# Side-chain swaps in a minibinder against an ABM domain-containing protein

The target was an ABM domain-containing protein.

Target sequence: MIVIHASFPLDPDRRDDALELIDDLVAESQTEDGVIDYRAATDVSDPNLVRFFEQYEDEAAFAEHGQSEHFQEFAAALPDLLAGEPDVTRFDVESAEDVEV

Starting binder: SEAARKYQQMFDELEAFRQQVAERLKLNPDAARKVGVMASFVEQMIKVHQPGGADPDEVRKFFDGFLGGLEKRMEELAAEQ

Structure prediction before any mutation:
Amino acid sequence: MIVIHASFPLDPDRRDDALELIDDLVAESQTEDGVIDYRAATDVSDPNLVRFFEQYEDEAAFAEHGQSEHFQEFAAALPDLLAGEPDVTRFDVESAEDVEV
Amino acid sequence: SEAARKYQQMFDELEAFRQQVAERLKLNPDAARKVGVMASFVEQMIKVHQPGGADPDEVRKFFDGFLGGLEKRMEELAAEQ
Repeated sequence: MIVIHASFPLDPDRRDDALELIDDLVAESQTEDGVIDYRAATDVSDPNLVRFFEQYEDEAAFAEHGQSEHFQEFAAALPDLLAGEPDVTRFDVESAEDVEV
Repeated sequence: SEAARKYQQMFDELEAFRQQVAERLKLNPDAARKVGVMASFVEQMIKVHQPGGADPDEVRKFFDGFLGGLEKRMEELAAEQ
């Protein structure tokens, strides 16, 4: 199982446009086979920083996401929406479990 | 190895793209910087697949899509100069 945490610093003047594209990206990505979860959120300390949390069953699912039209369209628009470099971290995990409280 | 050669080809193409951005957008350094940031993101996306032993032919598929989109964006921005 692959977990991705990415951060995208948005141009404040383009933030609303970026959030619309991200909303569509999240919705389309959740329809992909092998995507376990796909979420985006704004950072509490920086409203112009968007964080992605992604879970994939395997490498094939992760690679297929990168080939998807919705991801390609997002990536093509991204140069106009960013204030700085994105950061992407990969975690190779054996299991994930919900903890009951 | 063949896998290492295929990854290196993608990195070489990305470097060539960076050089094209510097030339084609030399009159708009802000646009050149923005497109250059995305080239760094594409590099990270390729590198994030290597530890998992991803088939470079599968990585090539999304790399070509990514780079094609960035080349198109660079051409659009160059036409606006």

All structures and effects below are computed predictions, with no experimental confirmation.

## Contacts around the target's Gln72, Pro79 and Phe71

In round 1, scoring G65N suggested unchanged binding to the target. The binder's Gly65, in helix 3, had only grazed target Gln72, whereas asparagine formed a hydrogen bond to it. That bond brought no evident benefit, and the starting design remained the running best.

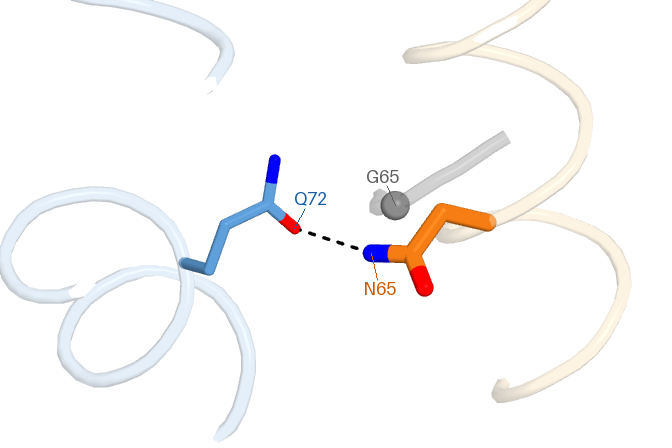
G65N beside target Gln72, with the old residue in gray, the new one in orange and the target in blue. The close-ups each come from a single predicted structure, whose polar contacts are dashed; the text goes by what most predictions agree on, which may be fewer bonds.

With K34M and M38D in round 2, the binder was expected to bind far less tightly. In binder helix 2, Lys34 had rested on target Pro79, and Met38 on Leu78 and Pro79. The variant could not be placed reliably. A carboxylate against that nonpolar patch may have been costly, but the swaps were not separated.

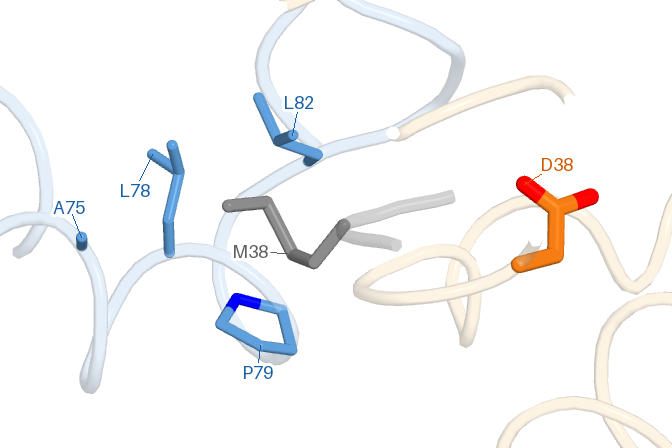
M38D, laid onto the earlier design's pose, near target Ala75, Leu78, Pro79 and Leu82.

As for F41R in round 3, the binder ended up with worse predicted binding. Its Phe41, in helix 2, had nestled among target Phe8, Phe71, Leu78, Pro86 and Val88. No dependable pose emerged with arginine, whose charge probably suited this hydrophobic pocket poorly.

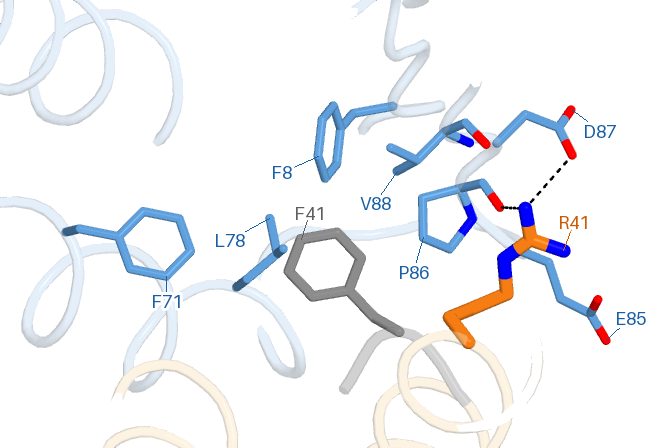
F41R among target Phe8, Phe71, Leu78, Pro86 and Val88.

## The edge at the target's Gln67

Scoring K61I with F62V in round 4 suggested binding similar to that of the running best, still the starting design. In binder helix 3, Ile61 lost the contact that lysine had made with target Gln67. Val62 lay against target Gly66 and Gln67 as the phenylalanine had, so a ring seemed unnecessary there.

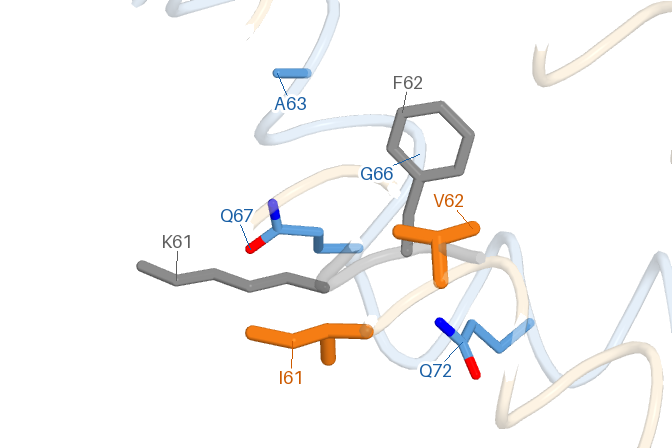
F62V and K61I near target Ala63, Gly66, Gln67 and Gln72.

With K61Q in round 5, the binder was expected to bind just as tightly. Glutamine only brushed target Gln67, where lysine had leaned against it, suggesting that neither this packing nor the positive charge contributed much.

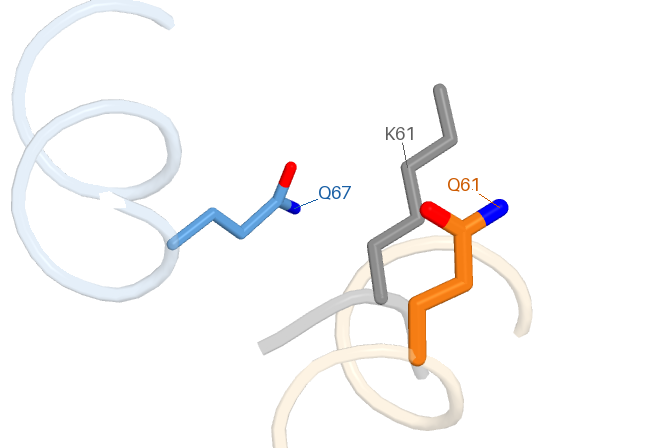
K61Q beside target Gln67.

Round 6, E58L, left predicted binding about where it had been. The binder's Glu58, in helix 3, had made both side-chain and backbone hydrogen bonds with target Gln67. Leucine kept only the backbone bond, so the other appeared dispensable.

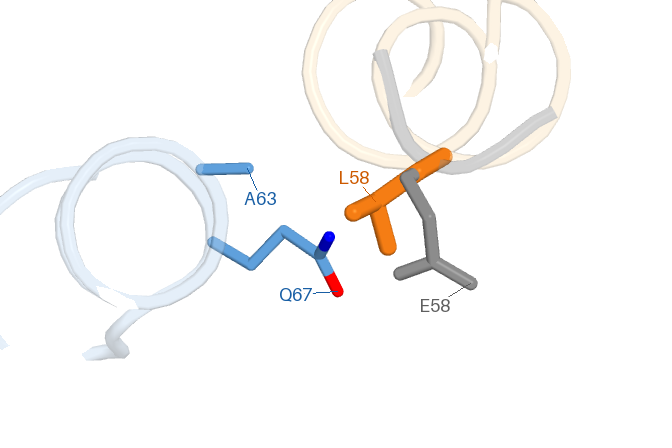
E58L near target Ala63 and Gln67.

## The hydrophobic pocket and its surroundings

In round 7, scoring F41Q with A54R suggested much poorer binding. The binder's Phe41 had filled the pocket, while Ala54, in a binder loop, had touched target Glu59. The variant's placement was uncertain. Losing the phenylalanine was a plausible cause, given round 3, although Arg54 may have contributed.

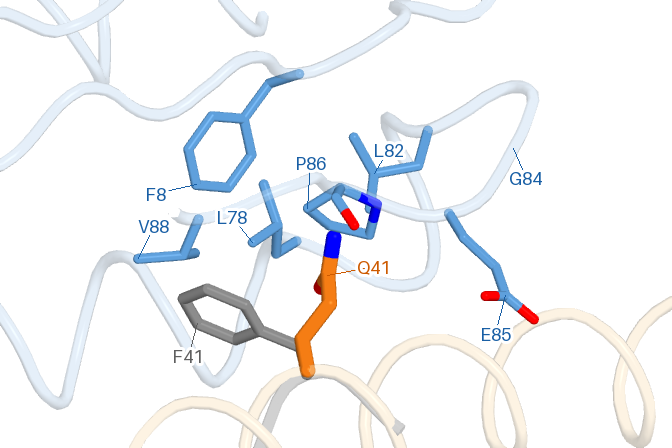
F41Q, laid onto the earlier design's pose, among target Phe8, Leu78, Pro86 and Val88.

With V35I in round 8, the binder was expected to hold on about as tightly as before. Neither valine nor the larger isoleucine kept up a contact with the target from this helix 2 position, consistent with the neutral result.

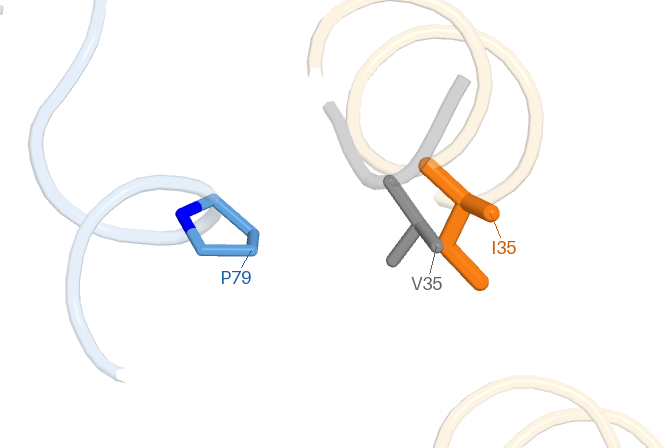
V35I shown with target Pro79.

As for K61R in round 9, modelled binding stayed about the same. Arginine hydrogen-bonded to target Gln67, against which lysine had simply packed. As in round 1, a new polar bond did not help, perhaps because water could serve those groups equally well.

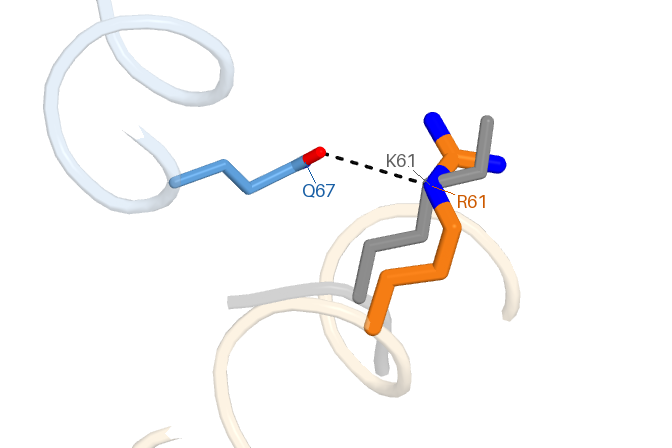
K61R beside target Gln67.

Scoring M45I with F66D in round 10 suggested little change in binding. The binder's Met45, in helix 2, had lain against target Phe62, while Ile45 scarcely reached target Val88. In helix 3, the binder's Phe66 had covered target Phe71 and Ala75 and shared a backbone hydrogen bond with Gln72, while Asp66 only skimmed Gln72 and Ala75. The contacts did not explain why these losses were tolerated.

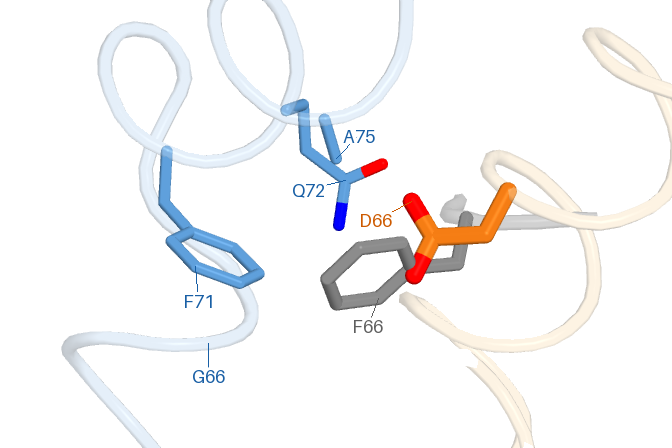
F66D near target Gly66, Phe71, Gln72 and Ala75.

With F41H and F62L in round 11, the binder was expected to bind less tightly. No trustworthy pose showed what became of the contacts in the pocket or at target Gly66 and Gln67. Since binder position 62 had tolerated valine, the more polar ring at 41 was the likelier cause, though it was not isolated. The starting design was still the running best.

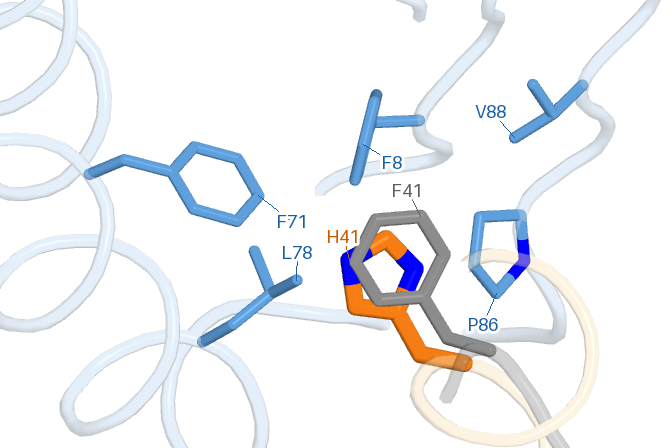
F41H among target Phe8, Phe71, Leu78, Pro86 and Val88.

## The target's Leu82–Glu85 loop and neighboring helices

After V37Y and F66M in round 12, the binder ended up with better predicted binding, and the variant became the running best. In binder helix 2, Val37 had reached only target Glu85, but tyrosine lay along Leu82, Ala83, Gly84 and Glu85. The binder's Met66 kept the contact with target Ala75 while giving up Phe71 and the bond to Gln72.

Elsewhere, the binder's Lys34 gained a salt bridge to target Asp11, and its Gln44 and Met45 settled against target Val88. A broad ring covering the loop could explain the gain, but neither swap was tried alone.

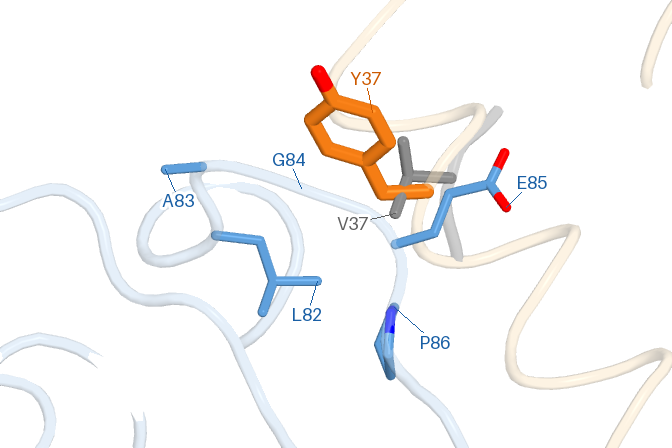
V37Y beside target Leu82, Ala83, Gly84, Glu85 and Pro86.

In round 13, scoring M45H with K61R on this new running best suggested poorer binding. The binder's Met45 had contacted target Phe62 and Val88, whereas histidine met Phe71, and Arg61 lost lysine's contact with target Gln67. Binder Phe41 gained target Leu78, but binder Met38 and Ser40 parted from target Leu82 and Glu85, respectively. K61R alone had been neutral on the starting design, so suspicion fell on the polar histidine in nonpolar surroundings.

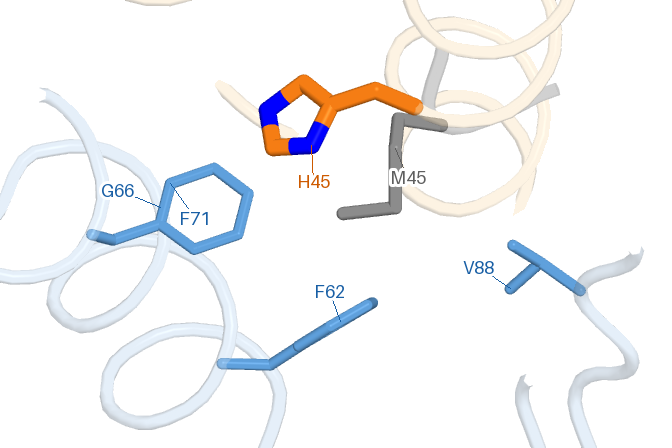
M45H among target Phe62, Gly66, Phe71 and Val88.

With K34R and F62M in round 14, the binder was expected to bind far more tightly, and both swaps joined the running best. Its Lys34 had formed a salt bridge with target Asp11, whereas Arg34 lay on target Pro79 and hydrogen-bonded to its backbone. The binder's Phe62 had touched target Gly66 and Phe71, and Met62 kept Gly66 while adding a backbone hydrogen bond with Gln72.

Nearby, binder Phe41 gained target Leu78, binder Met66 a backbone bond with target Gln72, and binder Arg73 a contact with target Pro79. The binder's Met38 lost target Leu82, and its Met45 lost target Phe62 and Val88. Arginine's reach and methionine's flexibility may together have let the helices seat better.

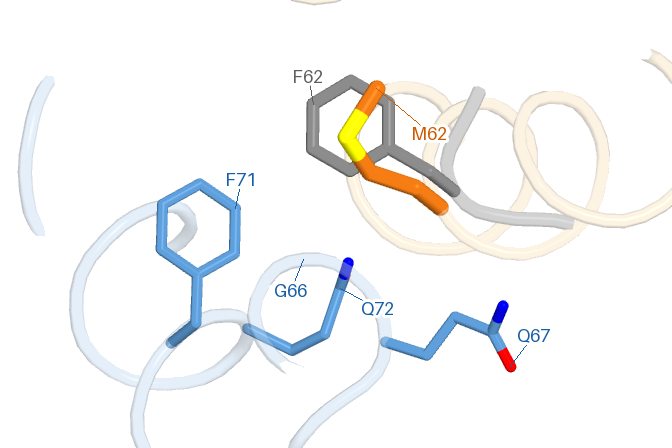
F62M near target Gly66, Gln67, Phe71 and Gln72.

As for E58D in round 15, the binder was predicted to bind about as well as before, and its Glu58 stayed. The shorter aspartate lost the hydrogen bonds to target Gln67 and made only glancing contact with Ala63 and Gln67. This edge again seemed to contribute little.

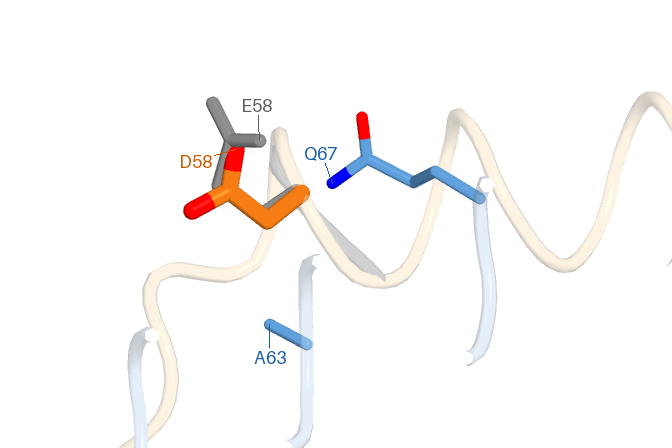
E58D near target Ala63 and Gln67.

Scoring M38A in round 16 suggested better binding, and the swap was carried forward. The binder's Met38 had spanned target Ala75, Leu78 and Pro79, while alanine touched only Pro79. However, binder Val35, Gln44 and Met45 gained contacts with target Pro79, Asp87 and Phe62, respectively. A small, uncharged side chain probably let helix 2 fit more closely along its length.

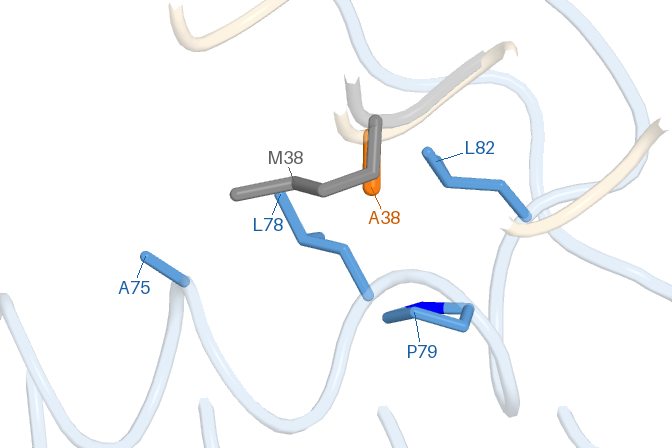
M38A near target Ala75, Leu78, Pro79 and Leu82.

With Y37W in round 17, the binder was expected to bind just as tightly. Tryptophan covered the same target stretch, Leu82 to Glu85, so the larger ring apparently added nothing. The running best kept its Tyr37.

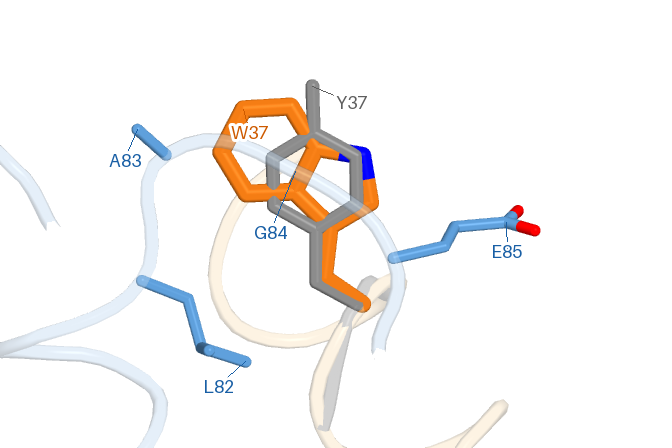
Y37W beside target Leu82, Ala83, Gly84 and Glu85.

Round 18, S40N, left modelled binding about the same and was not kept. In binder helix 2, Ser40 had rested against target Glu85, and asparagine hydrogen-bonded to it. Meanwhile, the binder's Gln44 lost its contact with target Asp87 and its bond to the Val88 backbone, possibly offsetting any benefit.

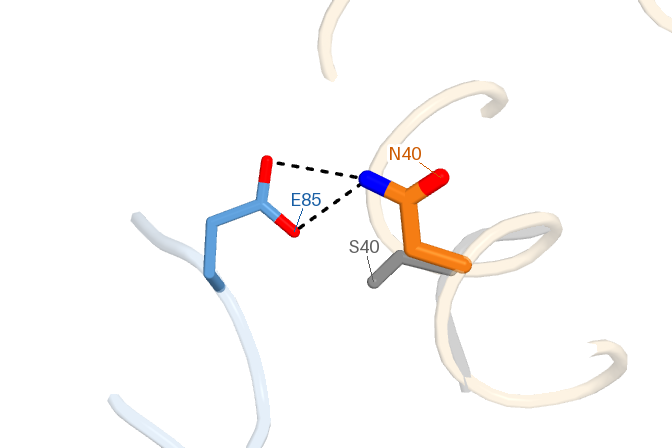
S40N beside target Glu85.

## The interface as a whole

The overall best was the round 16 design, carrying K34R, V37Y, M38A, F62M and F66M. It had a confidently modelled interface and was predicted to bind far better than the start.

Final binder: SEAARKYQQMFDELEAFRQQVAERLKLNPDAARRVGYAASFVEQMIKVHQPGGADPDEVRKMFDGMLGGLEKRMEELAAEQ

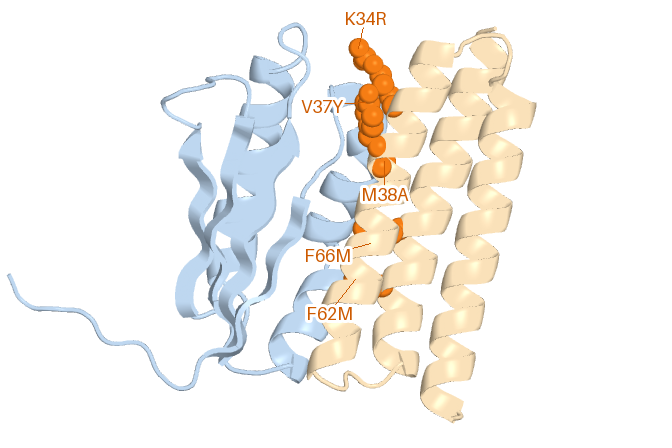
The whole final complex, with the target in pale blue, the binder in pale orange and the side chains that differ from the start as orange spheres.

The predictions favored a binder anchored by helix 2, with its Phe41 in the pocket formed by target Phe8, Phe71, Leu78, Pro86 and Val88. Around that anchor, they favored tyrosine or tryptophan at binder position 37 along the target loop, a small alanine at 38 facing target Pro79, and a nonpolar side chain at 45. The binder's Arg34 and Met62 were favored as a pair, and its Met66 was supported only alongside Tyr37.

The best model also retained hydrogen bonds from binder Gln44 to the target backbone at Pro86 and Val88, from binder Val48 to target Arg90 and from binder His49 to target Glu59, plus a salt bridge from binder Arg73 to target Asp80. None of these positions was varied.

The predictions argued against charged or polar replacements at binder position 41 and, less certainly because they came in pairs, against aspartate at 38 and histidine at 45. Simply adding hydrogen bonds at binder positions 40, 61 or 65 brought no predicted gain.